How does a binder grip a surface where oily side chains lie among charged ones? Covering the oily patches releases water, but burying a charge without a partner is costly. The target here, a DUF1707 domain-containing protein from Synechococcaceae cyanobacterium SM2_3_1, poses this problem on a largely helical face. Every structure and outcome below is computed, a judgment of a modelled interface and not a measurement.

Target sequence: MDIASVRAIVDRALADGKLTAAEHDEIEAAILADGVVTVEEMELLESIAEQVRQGQIELIGPDGRPV

Starting nanobody: QVQLQESGGGLVMTGGSLRLSCAVSGRTSDARAVAWFRQAPGKEREFVSGMFWDSGVTYSADSVKDRFTISRDKTKNTVYLQMNSLKPEDTAVYYCAAAQHILYILTGRLENGIYWGQGTQVTVSS

Residues are numbered sequentially along each chain, without an antibody numbering scheme. All substitutions are in the binder, and each candidate is built from and compared with the best design so far.

Should Ile102Ser/Gly113Trp be considered a downgrade from the starting design? Yes, a large predicted downgrade. In CDR3, Ile102 packs against target Glu28 and hydrogen-bonds to it through the backbone, while Gly113 grazes target Val67. The candidate has no reliable pose, so lost packing and added bulk cannot be told apart.

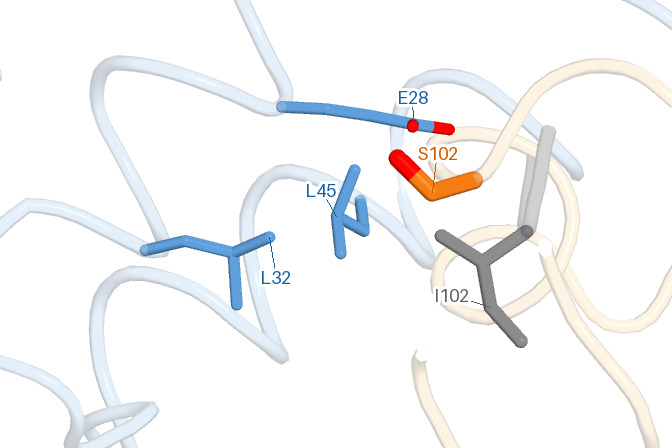
Ile102Ser laid onto the earlier pose near target Glu28, Leu32 and Leu45, with the old side chain gray, the new one orange and target residues blue. Here and below, any dashes link polar atoms that lie close in one sampled model; the description keeps to bonds found in a majority of the models.

Is predicted binding better after Ala33Gln/Thr107Ile, or not? Much better, yes. In CDR3, Ile107 keeps threonine's packing on target Ala49 and Val52 and its backbone hydrogen bond to target Arg53, and also reaches target Leu59. Trading a hydroxyl for hydrocarbon plausibly suits this oily patch. However, CDR1's Gln33 newly brushes target Glu28, so credit cannot be assigned. Both substitutions carry forward.

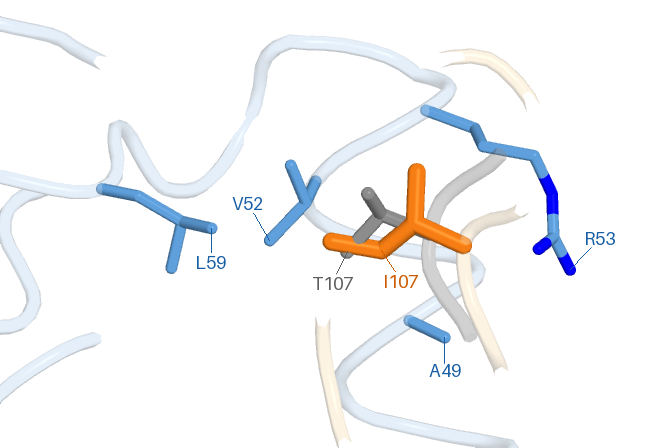
Thr107Ile with target Ala49, Val52, Arg53 and Leu59.

Would Leu103Ser/Leu110Trp be expected to raise or lower binding? Lower it sharply, most likely. In CDR3, Leu103 packs on target His24, Leu45 and Ile48, whereas serine only hydrogen-bonds to the histidine, probably leaving oily surface poorly covered. Trp110 also loses leucine's light touch on target Leu59 and Val67.

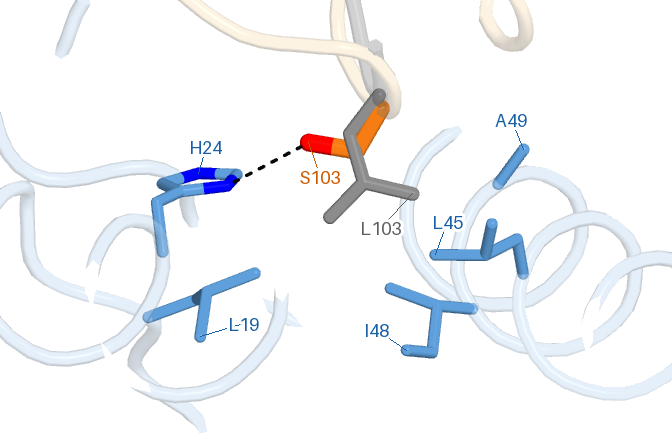
Leu103Ser with target Leu19, His24, Leu45, Ile48 and Ala49.

Is Tyr59Ile/Ile107Trp harmful or helpful to the modelled complex? Very harmful. It removes the CDR2 ring that rests on target Val37 and Met42, and puts a much larger side chain at binder position 107. No dependable pose emerges, and either change could be responsible.

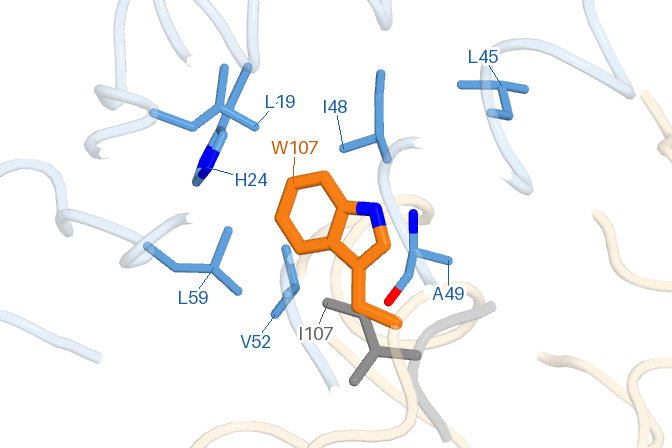
Ile107Trp with target Leu19, His24, Leu45, Ile48, Ala49, Val52 and Leu59.

Does Phe52Leu/Tyr104Phe count as a downgrade? Yes, a large one in the prediction. CDR2's Phe52 lies against target Glu28, Ile31 and Leu32, a stretch that leucine only skims. In CDR3, Phe104 holds target His24 and Leu59 but loses Val67. Both smaller side chains cover less surface, which may explain the drop.

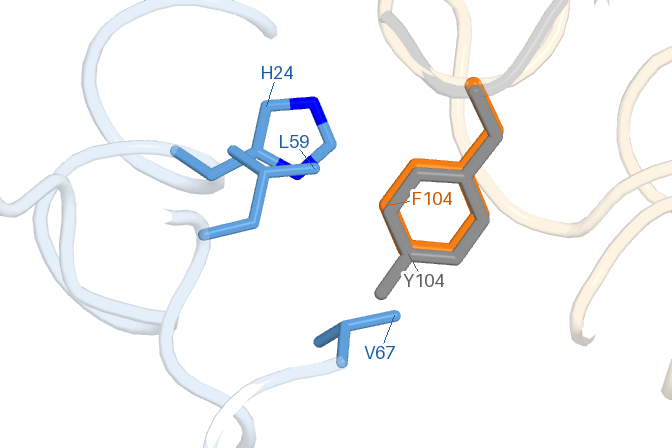
Tyr104Phe with target His24, Leu59 and Val67.

Does Tyr59Lys/Arg109Glu improve predicted binding, or not? It does not; binding looks far worse. The candidate cannot be placed with confidence. Lysine brings charge to where tyrosine covers target Val37 and Met42, and glutamate reverses the charge of a CDR3 residue packed against target Arg53. Neither effect is isolated.

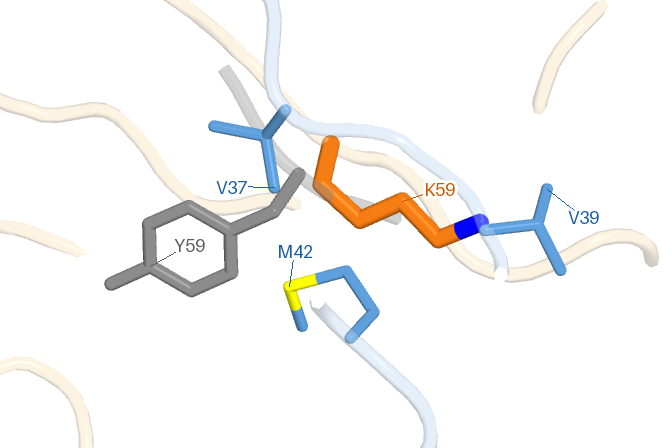
Tyr59Lys with target Val37, Val39 and Met42.

Relative to the best design so far, should Tyr59His raise or lower binding? Lower it greatly, by prediction. Histidine keeps target Met42 but loses Val37, and the binder's nearby Phe52 and Val57 shed packing too. This lone change suggests that tyrosine's larger, less polar ring helps seat CDR2.

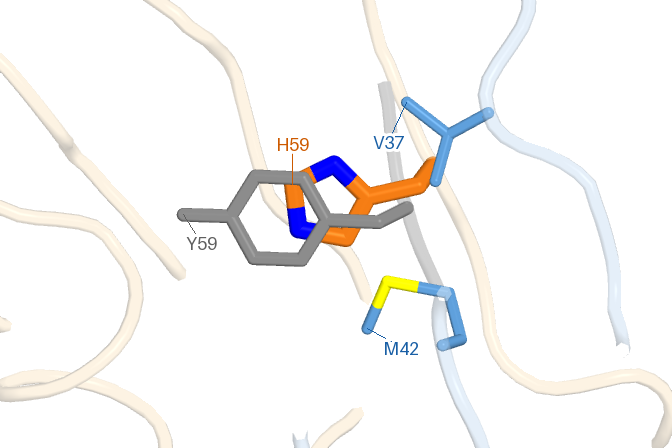
Tyr59His with target Val37 and Met42.

Is Ile107Phe expected to harm or help the complex? Harm it, considerably. Phenylalanine keeps the backbone bond to target Arg53 and packs on that residue and Val52, but gives up target Ala49 and Leu59. The patch apparently prefers a compact, branched hydrocarbon to a ring.

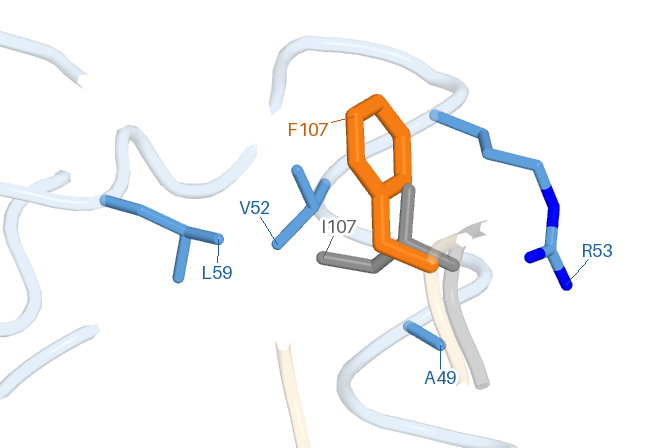
Ile107Phe with target Ala49, Val52, Arg53 and Leu59.

Should Gln100Arg be considered a downgrade? No, a predicted upgrade. In CDR3, glutamine just grazes target Glu28, while the longer arginine packs on target Pro62. CDR1's Arg32 also gains a salt bridge to target Asp25, so part of the benefit may be indirect. The substitution is kept.

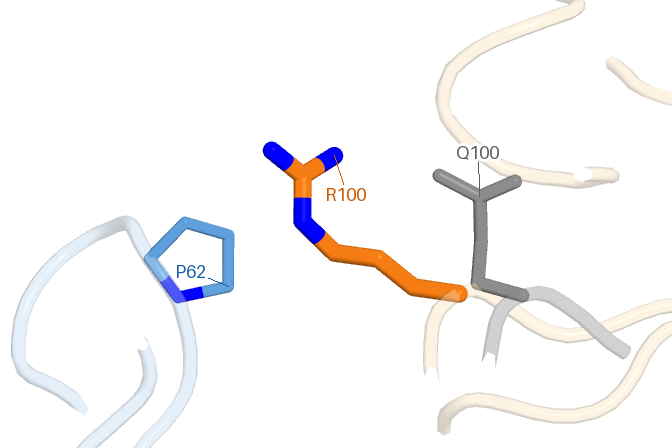
Gln100Arg with target Pro62.

Is computed binding better after Asn112Asp, or not? Not better; about unchanged. Asn112 in CDR3 only brushes target Val67, and aspartate finds no lasting partner, so little seems to depend on this contact. Asparagine stays.

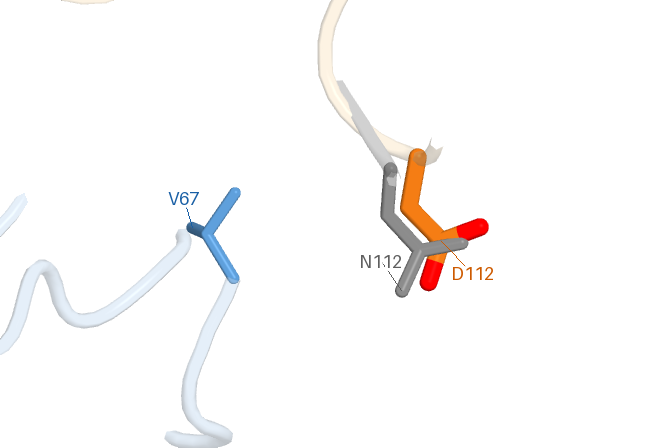
Asn112Asp with target Val67.

Would Ser55Thr/Leu106Ile be expected to raise or lower binding? Neither; it would likely stay much the same. Like serine, CDR2's Thr55 skims target Leu32. In CDR3, residue 106 shifts from target Met42 and Leu45 to Glu46 and Ala49, perhaps an even trade. It keeps its backbone bond to target Arg53, though the binder's Ile107 loses its own. Neither change is adopted.

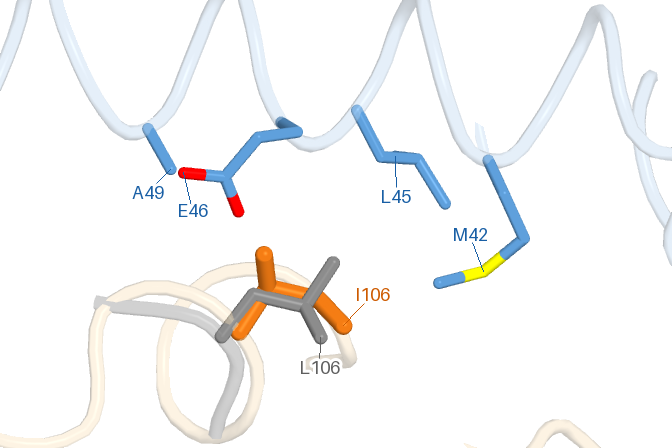
Leu106Ile with target Met42, Leu45, Glu46 and Ala49.

Is Arg32Thr/Arg100Lys harmful or helpful in the model? Harmful. Threonine cannot form the salt bridge to target Asp25, and lysine leaves target Pro62 for a faint touch on Glu28. Lysine's positive charge is not enough to preserve the result, though either loss could account for the decline.

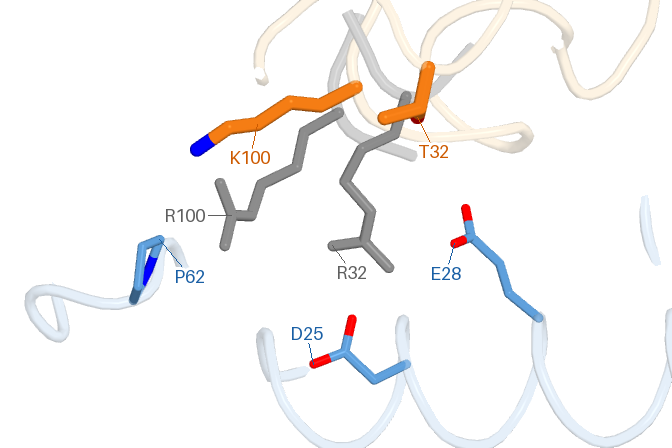
Arg100Lys and Arg32Thr with target Asp25, Glu28 and Pro62.

Is Thr58Leu/Tyr104Thr a step down from the best design so far? Yes, a predicted step down. CDR2's residue 58 hardly meets target Val37 either way. Tyr104 spans target His24, Leu59 and Val67, while threonine just reaches the histidine, making this the likelier cause. The binder's Arg32 and Arg100 lose their contacts too, although its Arg109 gains a hydrogen bond to the backbone of target Val52.

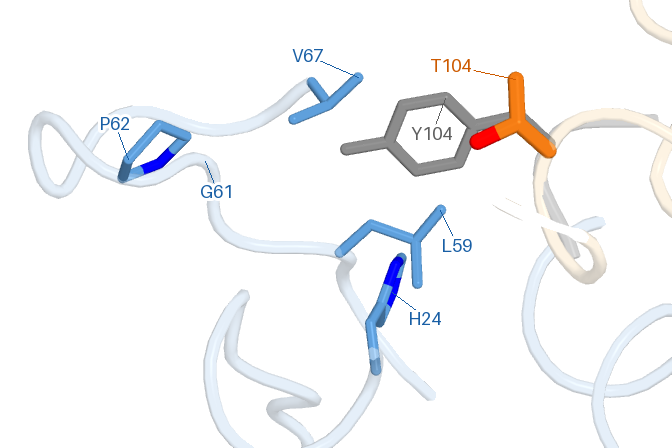
Tyr104Thr with target His24, Leu59, Gly61, Pro62 and Val67.

Is binding predicted to be better after Tyr59Leu/Tyr104Val, or not? No, much worse. The new leucine still packs on target Val37 and Met42, but valine only grazes target His24, and the binder's Arg32 and Arg100 again disengage. The contacts do not fully explain why this fares worse than the candidate with Thr104.

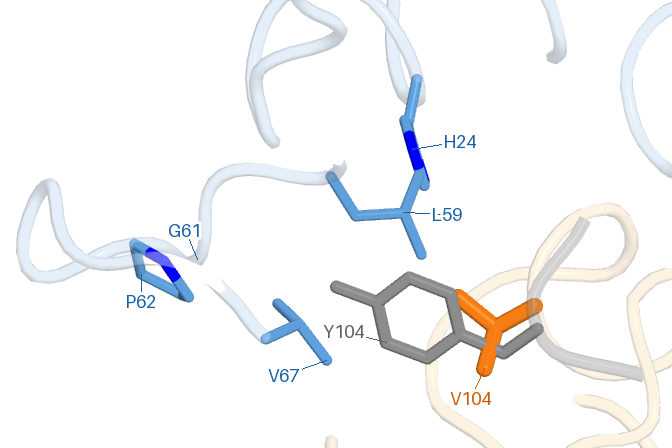
Tyr104Val with target His24, Leu59, Gly61, Pro62 and Val67.

Would Val57Ile/Ile102Trp be expected to raise or lower binding? Lower it substantially, most likely. CDR2's Ile57 keeps valine's contacts with target Leu32, Gly35 and Val36. Trp102 adds target His24 and Ile27 but lacks isoleucine's backbone bond to target Glu28. The binder's His101 also loses its bond to that glutamate, and its Arg32 and Arg100 let go. The bulky ring may gain packing at the expense of polar pairing.

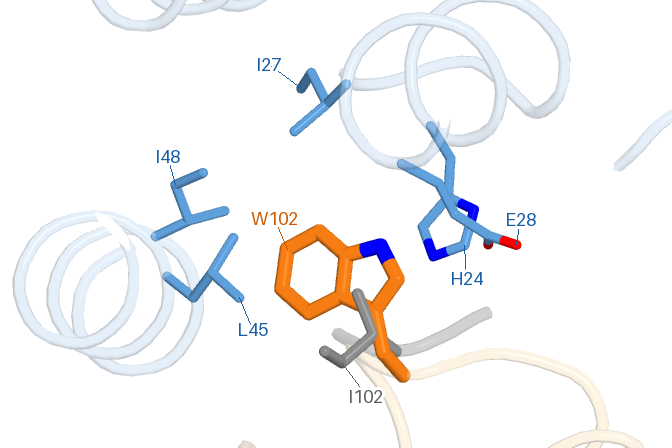
Ile102Trp with target His24, Ile27, Glu28, Leu45 and Ile48.

Does Phe52Trp/Tyr104Ser harm or help the predicted complex? It harms it badly. Trp52 adds a hydrogen bond to target Glu28 and reaches target Val37, which the binder's Tyr59 loses. Ser104 makes no steady contact. Losing the ring at 104 is a plausible cause, but tryptophan may contribute.

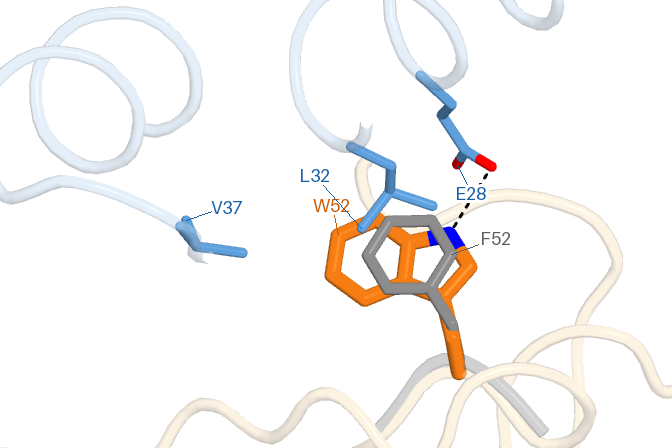
Phe52Trp with target Glu28, Leu32 and Val37.

Should Val57Ala/Leu103Val be considered a downgrade? No, it is a computed upgrade. Ala57 only brushes target Leu32 and Gly35, and Val103 gives up target Leu45 while retaining His24, Ile48 and Ala49. Meanwhile the binder's Leu106 gains target Glu46 and its Leu110 packs on target Leu59. Smaller nonpolar side chains may let the loops settle better, though neither is tested alone. Both carry forward.

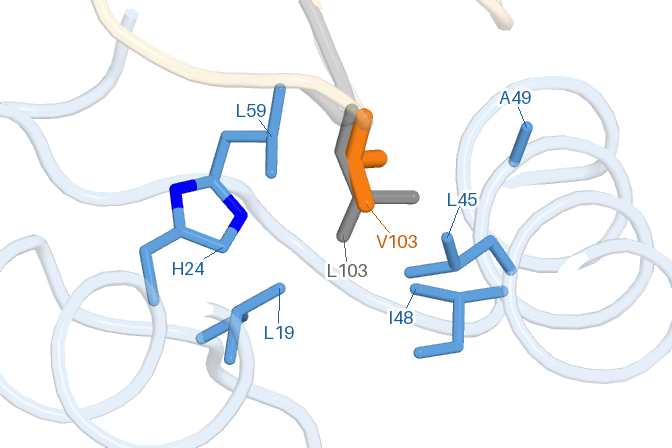
Leu103Val with target Leu19, His24, Leu45, Ile48, Ala49 and Leu59.

Is modelled binding better after Ile102Leu/Leu106Ala, or not? Not better; far worse. No trustworthy pose is found. Both original side chains pack on target Leu45, so reshaping one while shortening the other may undermine a shared support.

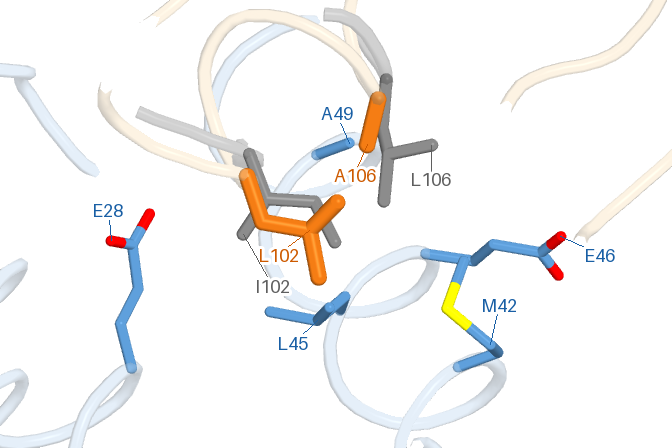
Ile102Leu and Leu106Ala with target Glu28, Met42, Leu45, Glu46 and Ala49.

The best design overall carries Ala33Gln/Val57Ala/Gln100Arg/Leu103Val/Thr107Ile. It has a confidently modelled interface and is predicted to bind far better than the starting nanobody.

Final sequence: QVQLQESGGGLVMTGGSLRLSCAVSGRTSDARQVAWFRQAPGKEREFVSGMFWDSGATYSADSVKDRFTISRDKTKNTVYLQMNSLKPEDTAVYYCAAARHIVYILIGRLENGIYWGQGTQVTVSS

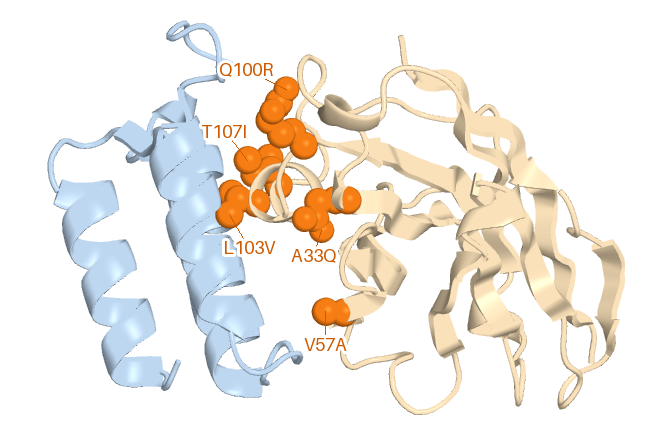
The whole final complex, with the target pale blue, the binder pale orange and side chains that differ from the start as orange spheres.

For this target, the predictions favor a CDR3 with compact hydrocarbon side chains. The binder's Ile102 covers target Glu28 and Leu45, its Val103 covers His24, Ile48 and Ala49, its Leu106 covers Met42, Leu45 and Glu46, and its Ile107 covers Ala49, Val52 and Leu59. Backbone hydrogen bonds secure this loop to target Glu28 and Arg53.

Around that core they favor aromatic rings: binder Phe52 on target Glu28 and Leu32, binder Tyr59 on target Met42, and binder Tyr104 on target His24 and Leu59. They also favor arginine at binder positions 32 and 100, meeting target Asp25 and Pro62.

The clearest things to avoid, each tested alone, are histidine at binder position 59 and phenylalanine at 107. Paired substitutions also caution against replacing Tyr104 or Ile102 and against serine at 103. Added contacts are not enough when the surrounding interactions are lost.